Interviewer: A phenylalanine sits on a strand beside a cluster of aspartates at this site on a nucleotidyltransferase domain protein from Eggerthellaceae. The target sequence, possibly a single domain, is: MEAMAEHKLPIAMRLPRHEVEVVSEYARKNGLTKTDAFLYFLRQGMANEQSDAYGKRFDEVERLLGEILHKVDVSYPTDVDSIARTVSFEARNFPAIQRIILFGSFARGEAGSESDIDLRLILDRSHPFSLYDLVRFQKAVGQATGREVDAITADDIKNENLARAIDMEGITIYER

The starting design, an 80-residue minibinder, is: SDEDALAVLRKIRDGMQELSDEEAIALARLLLRDPDTKDEVAEALRSGDPEMARRFLLRKARFLLKYNSPEQIVEAARAA

Co-folded model of the target and the binder:
């Protein structure tokens, strides 16, 4: 699993007791590590700021992980069943993802060596799912399949051509 | 303007790999009105990371172009 855990940097801080207790209780209540609970609050703060410095550091970590995994010579099947297994494996890490619909050239049986993977994510909006989560999901599936992944999250598809493609050719490949 | 965004979409269709600042602004204004991408685009623009936002805009445009002509994308944004 290509999560960012391998590049976590150690940090030591002295924090007020109250804030530590708030983060620790959040972690306990939501089944998270203290690190993950801290990251949740930190990311909320970064989303409220108009600074690009922290986002560049996260991008750099993701880029380095991608470079490491790319050096592994992996032969990966391109049929729908293999795509479904990979997508399902990665989707389990994202509680908000309730269902995934494959469409486009893979679903039509017309995929070539350069075909992208097109996915519609049906989200449970009671769980958070940020752009950061979307980028992480797309990257994880992309690295495992060797292909670009385009995932859309709109609750209703308004674009007629896109809606028709999903309706006519869509295959549910994951359901929580 | 919509005309500026249309020109950018045609360049992307033809293989453009990077957006200038003015091209990114034009594309962002258009995609913020596209009913299927507007929430994701708005979040990308709020991220505070202009390079990530630029990459996201380009990627979304490429995705839409797989299913729509540049003219259709502009018309969908106008109708919204």
């Amino acid at each position: 699993m290509e999560a960012m855990a391998e590049h976590k940097l150690p940090i030591a801080m002295r924090l007020p007791r109250h804030e530590v207790e708030v983060v620790s209780e959040y972690a306990r209540k939501n089944g998270l590590t203290k690190t993950d609970a801290f990251l949740y609050f930190l990311r909320q703060g970064m989303a409220n700021e108009q600074s690009d410095a922290y986002g560049k550091r996260f991008d750099e970590v993701e880029r380095l992980l991608g470079e490491i995994l790319h050096k592994v010579d992996v032969s990966y099947p391109t049929d729908v069943d293999s795509i479904a297994r990979t997508v399902s494996f990665e989707a389990r890490n994202f509680p908000a993802i309730q269902r995934i619909i494959l469409f486009g050239s893979f679903a039509r049986g017309e995929a070539g060596s350069e075909s992208d993977i097109d996915l519609r994510l049906i989200l449970d909006r009671s769980h958070p799912f940020s752009l950061y989560d979307l980028v992480r999901f797309q990257k994880a599936v992309g690295q495992a399949t060797g292909r670009e992944v385009d995932a859309i999250t709109a609750d209703d598809i308004k674009n007629e051509n896109l809606a028709r493609a999903i309706d006519m050719e869509g295959i549910t490949i994951y359901e929580r | 303007s919509d005309e500026d965004a249309l020109a950018v979409l045609r360049k992307i269709r033809d293989g453009m790999q990077e957006l200038s600042d003015e091209e990114a602004i034009a594309l962002a204004r258009l995609l913020l009105r596209d009913p299927d991408t507007k929430d994701e685009v708005a979040e990308a623009l709020r991220s505070g990371d202009p390079e990530m936002a630029r990459r996201f805009l380009l990627r979304k445009a490429r995705f839409l172009l797989k299913y729509n002509s540049p003219e259709q994308i502009v018309e969908a944004a106008r109708a919204a």

How do they meet?

Designer: The structures and binding outcomes here are all computational estimates, and none has been measured. The binder's helix 4 lies across the target's Phe103 and the acidic Asp116, Asp118 and Asp150. Helix 3 reaches target Leu131 and Thr153, while binder loops meet the target stretch from Ile157 to Asn161.

Interviewer: With that as the baseline, what do p.Asp36Asn and p.Tyr67Phe do together?

Designer: The mutant ranks far worse. In the baseline, binder Asp36, in a loop, hydrogen-bonds to the backbone of target Lys158 and Asn159, and Tyr67 in helix 4 hydrogen-bonds to target Asp118. The substitutions remove a charge and a hydroxyl, and the binder can no longer be placed reliably. Either loss could be responsible.

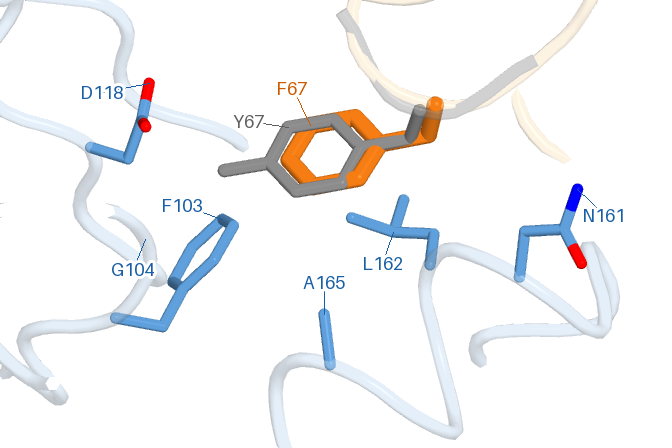
The p.Tyr67Phe site, with the old side chain gray, the new one orange, and target residues including Phe103, Asp118 and Leu162 blue. Throughout, dashed lines are the polar contacts of just the one model drawn; the text goes by what most predictions agree on, which may be fewer bonds.

Interviewer: What about p.Met52Phe with p.Phe63Lys?

Designer: That pair is far less likely to bind, by the model, and has no dependable docked position. In helix 4, Met52 originally touches target Leu131, and Phe63 nestles against target Phe103, Ile152 and Leu162. Burying a lysine there is plausibly costly, though this mutant cannot separate the substitutions.

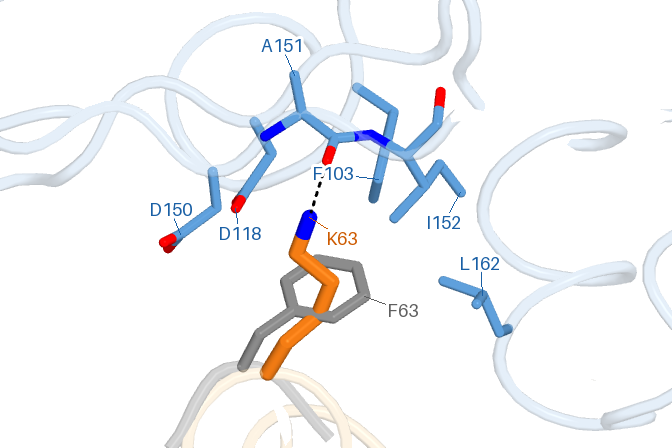
The p.Phe63Lys site among target Phe103, Asp118, Asp150, Ile152 and Leu162.

Interviewer: And p.Phe56Tyr?

Designer: It ranks about the same. Either ring at this helix 4 position rests on target Leu131. Binder Met52 gains contact with target Tyr132, and binder Arg59 a salt bridge to target Glu148, without evident benefit. Phe56 stays.

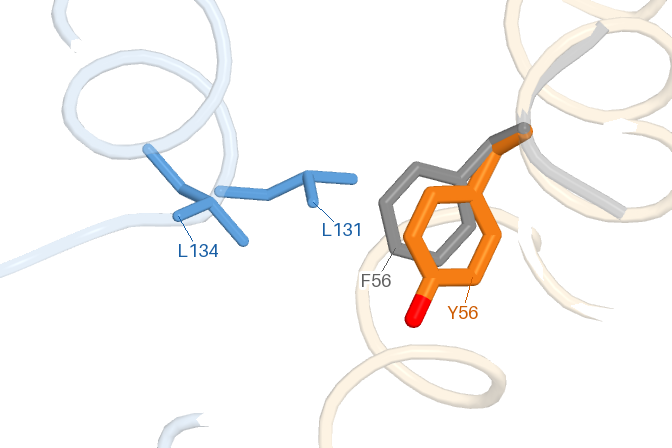
The p.Phe56Tyr site beside target Leu131 and Leu134.

Interviewer: How does p.Lys66Trp fare?

Designer: It is predicted to bind far more weakly. Lys66, in helix 4, forms salt bridges with target Asp116, Asp118 and Asp150. With bulky, neutral tryptophan, no convincing complex emerges, suggesting that this acidic cluster needs a positive partner.

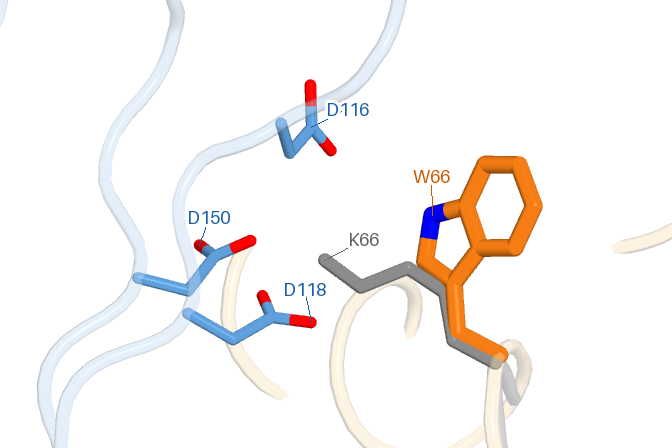
The p.Lys66Trp mutant laid onto the baseline pose, with target Asp116, Asp118 and Asp150.

Interviewer: What comes of p.Arg33Glu with p.Met52Phe?

Designer: This mutant ranks better, and both substitutions enter the baseline. Position 33, in helix 2, makes no lasting target contact either way. Phe52 keeps the contact with target Leu131 and adds Val135, and the bridge from binder Arg59 to target Glu148 appears again. Fuller coverage of the hydrophobic patch may explain the gain, but neither substitution is tested alone. Since Phe52 is tolerated here, p.Phe63Lys looks the likelier cause of the earlier drop.

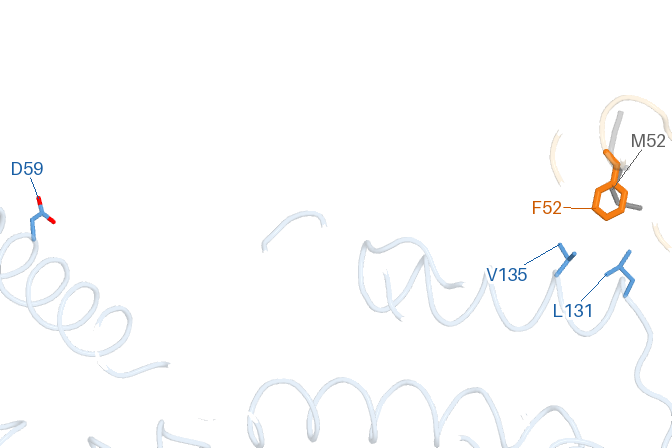
The p.Met52Phe site with target Leu131 and Val135.

Interviewer: And p.Arg59Tyr?

Designer: The predicted effect is strongly negative. From helix 4, Arg59 pairs with target Glu148 and Asp150 and hydrogen-bonds to the Val149 backbone. Tyrosine leans on Asp150 and finds hydrogen bonds to target Gln138 and the Ala151 backbone, but these apparently cannot replace the charge pairing.

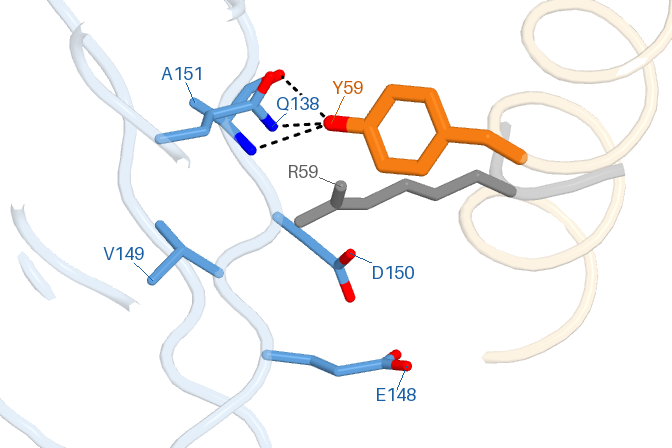
The p.Arg59Tyr site with target Gln138, Glu148, Val149, Asp150 and Ala151.

Interviewer: What does p.Ser47Gly do?

Designer: The ranking is essentially unchanged, so serine stays. Neither residue at this helix 3 position keeps in touch with the target.

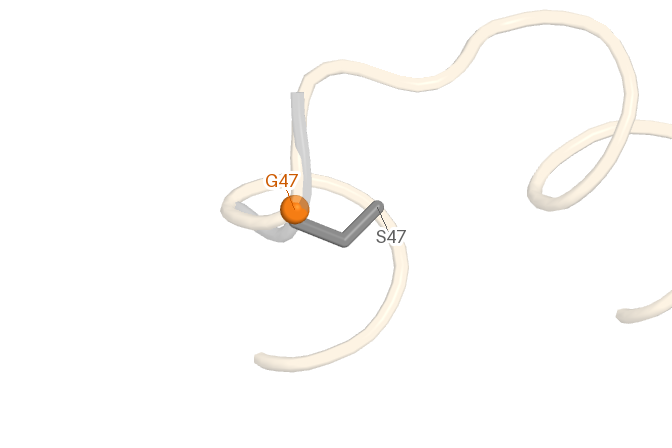
The p.Ser47Gly site, with no target residue near enough to draw.

Interviewer: How about p.Thr37Ile?

Designer: It ranks higher and joins the baseline. Threonine in this binder loop has no persistent target contact, while isoleucine just grazes target Ile152. Extra hydrophobic surface may help, but so faint a contact hardly explains the gain.

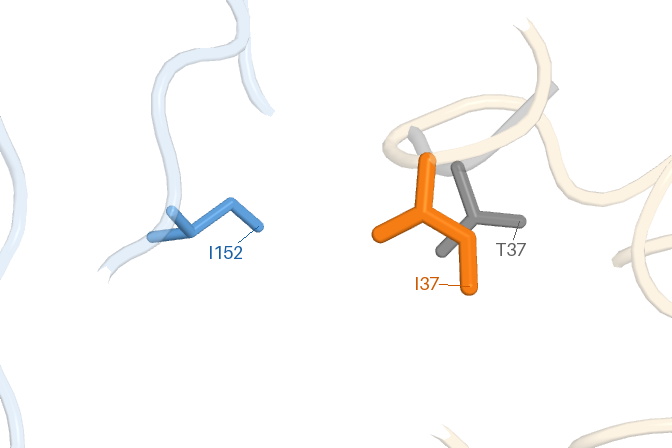
The p.Thr37Ile site near target Ile152.

Interviewer: And p.Asp36Tyr with p.Lys60Leu?

Designer: The mutant ranks far lower, and its placement is uncertain. Besides its hydrogen bonds, binder Asp36 fits against target Ile157 and Lys158, where tyrosine may be too large. Lys60, in helix 4, donates a hydrogen bond to the target's Ala151 backbone, which a leucine side chain cannot do. Either could matter.

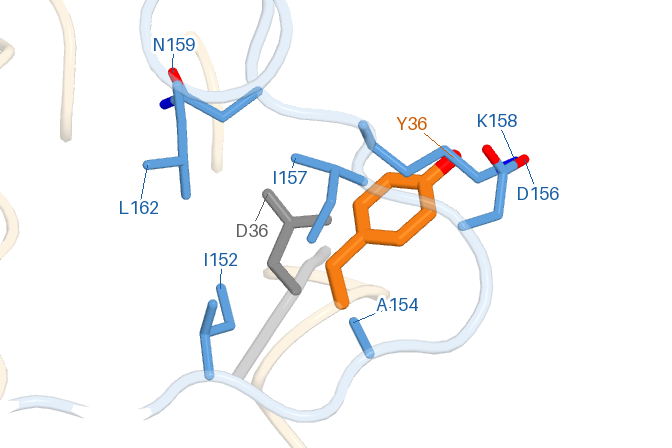
The p.Asp36Tyr site laid onto the baseline pose, with target Ile157, Lys158 and Asn159.

Interviewer: What happens with p.Leu57Tyr?

Designer: The predicted effect is neutral. Although position 57 belongs to helix 4, neither side chain engages the target consistently, and leucine is kept.

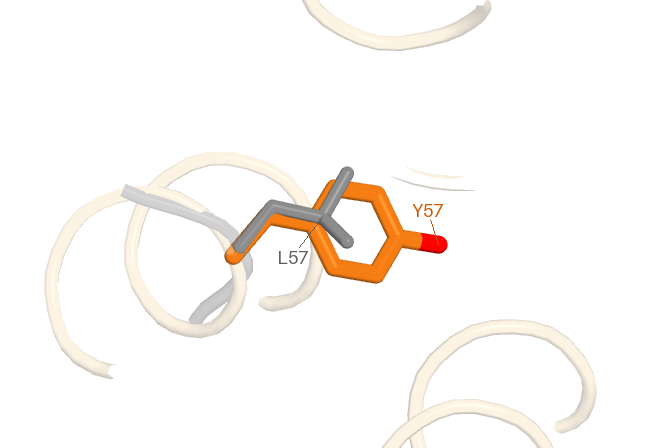
The p.Leu57Tyr site, with no target residue within drawing range.

Interviewer: What about p.Glu40Tyr with p.Glu43Trp?

Designer: Binding is predicted to be much weaker. These helix 3 glutamates hydrogen-bond to target Thr153 and the Leu131 backbone, respectively. Tyr40 keeps the Thr153 bond, Trp43 loses the backbone bond, and the rings spread over target Leu131, Tyr132, Leu134 and Val135. Binder Phe52 and Phe56 lose their hold on that patch, so the new rings seem to compete with the existing ones.

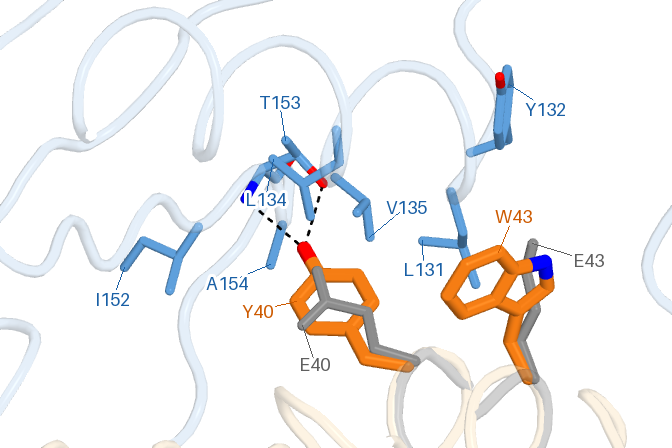
The p.Glu40Tyr and p.Glu43Trp sites, with the old binder laid onto the new pose, beside target Leu131, Tyr132, Leu134, Val135 and Thr153.

Interviewer: And p.Ala44Gln with p.Ala76Thr?

Designer: Together they rank worse. Position 44, in helix 3, goes from brushing target Leu131 to brushing Val135, and position 76, in helix 5, presses closer to target Asn159. Binder Glu40 trades target Thr153 for Leu134 and Gln138, binder Glu43 loses its backbone bond, and binder Phe52 leaves Leu131. A new salt bridge from binder Lys60 to target Asp150 apparently doesn't compensate. Which substitution drives this rearrangement is unclear.

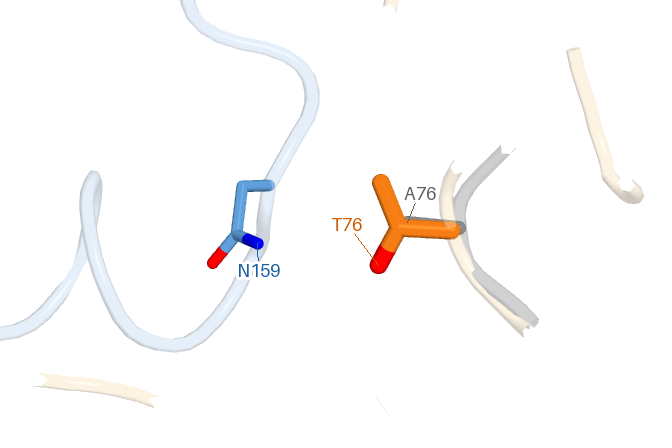
The p.Ala76Thr site beside target Asn159.

Interviewer: How does p.Gln72Glu compare?

Designer: It is about as likely to bind, by the model. Both side chains hydrogen-bond from helix 5 to target Asn161, so the charge seems unimportant. Glutamine remains.

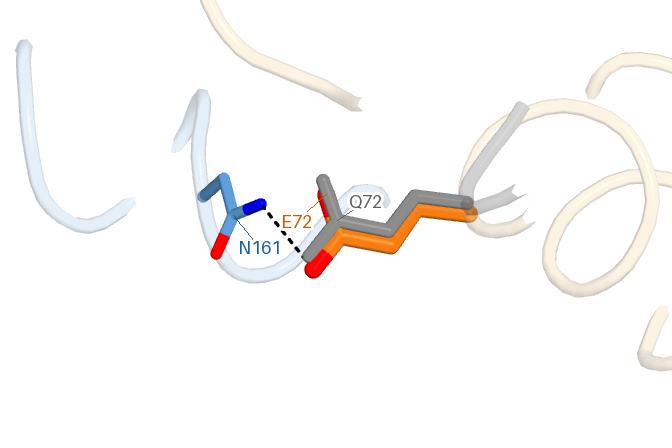
The p.Gln72Glu site beside target Asn161.

Interviewer: And p.Glu40Leu?

Designer: That ranks far worse. Leucine gives up the hydrogen bond to target Thr153 and settles against Leu131. The binder shifts: its Leu64 meets target Asn159, while its Pro35 and Asp36 lose contacts with target Ile157 and Lys158. The Thr153 bond may help hold the binder in register, although the Tyr40 mutant suggests that keeping it is not enough.

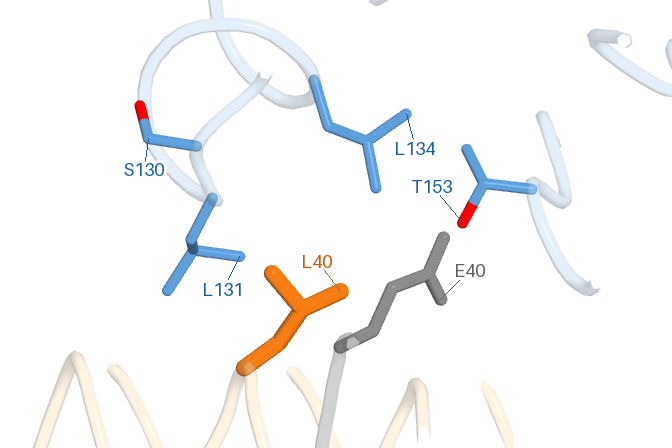
The p.Glu40Leu site with target Ser130, Leu131, Leu134 and Thr153.

Interviewer: What does p.Phe63Ile do?

Designer: Its predicted effect is large and negative. Isoleucine still touches target Phe103 and Ile152 but misses Asp118, Asp150 and Leu162, and binder Tyr67 loses its hydrogen bond to Asp118. This pocket seems to need the ring's reach and shape as well as its hydrophobicity.

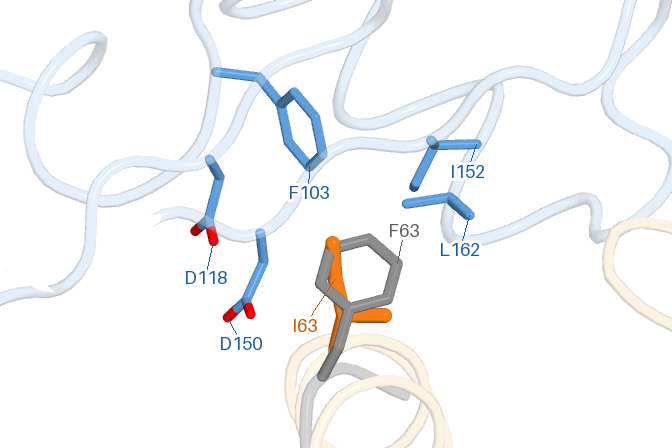
The p.Phe63Ile site among target Phe103, Asp118, Asp150, Ile152 and Leu162.

Interviewer: How about p.Lys60Val?

Designer: It ranks lower. Valine loses the bond to the target's Ala151 backbone and makes no stable contact in its place. That supports a role for lysine's long, hydrogen-bonding side chain, though valine also suits helices less well.

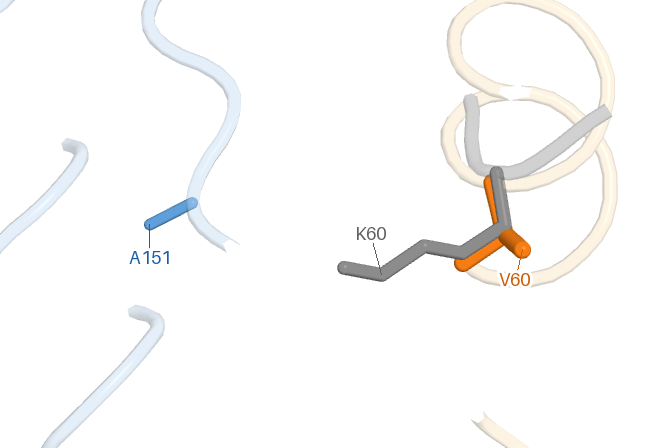
The p.Lys60Val site near target Ala151.

Interviewer: And p.Glu43Arg with p.Tyr67Asp?

Designer: By the model, this mutant is much less likely to bind, and no trustworthy arrangement emerges. Arginine reverses the charge that meets the target's Leu131 backbone. Aspartate removes the ring lying against target Phe103, Leu162 and Ala165, and would put a negative charge near Asp118. Both are plausible causes.

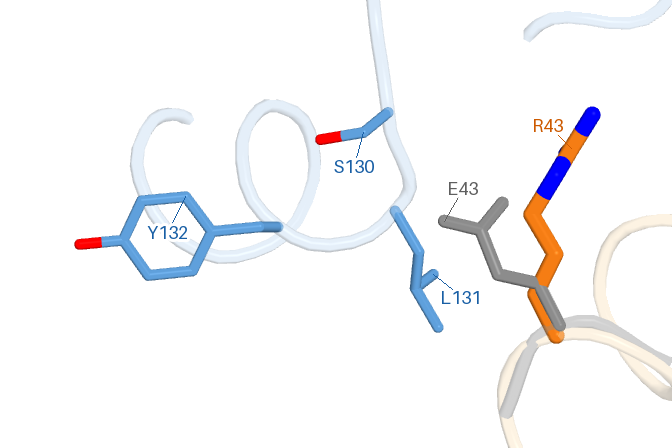
The p.Glu43Arg site laid onto the baseline pose, with target Ser130, Leu131 and Tyr132.

Interviewer: Which design ranks best overall?

Designer: The one carrying p.Arg33Glu, p.Thr37Ile and p.Met52Phe. It ranks far better than the start, and its interface is predicted with confidence. Its sequence is: SDEDALAVLRKIRDGMQELSDEEAIALARLLLEDPDIKDEVAEALRSGDPEFARRFLLRKARFLLKYNSPEQIVEAARAA

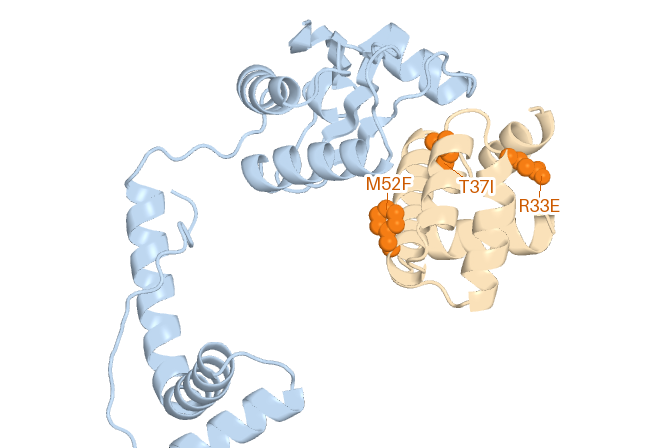
The whole final complex, with the target pale blue, the binder pale orange, and the side chains that differ from the start as orange spheres.

Interviewer: So what does this target want from a binder?

Designer: The predictions favor a helix 4 that combines rings with positive charges. Binder Phe63 and Tyr67 cover target Phe103 and Leu162, with the tyrosine bonding to Asp118, though the evidence for Tyr67 comes only from paired substitutions. Binder Arg59 and Lys66 answer the target's acidic side chains, and Lys60 reaches its strand backbone. At the target's Leu131 patch, the favored design has phenylalanine at binder position 52, while either phenylalanine or tyrosine appears to serve at 56.

Around that core, the predictions favor isoleucine at binder position 37 and keeping Asp36, Glu40 and Glu43 as hydrogen-bond partners. The substitutions at 47, 57 and 72 make little difference. What the predictions disfavor is neutralizing the positive residues that face the target, shrinking the ring at 63, or giving helix 3 hydrophobic side chains that crowd a patch helix 4 already covers.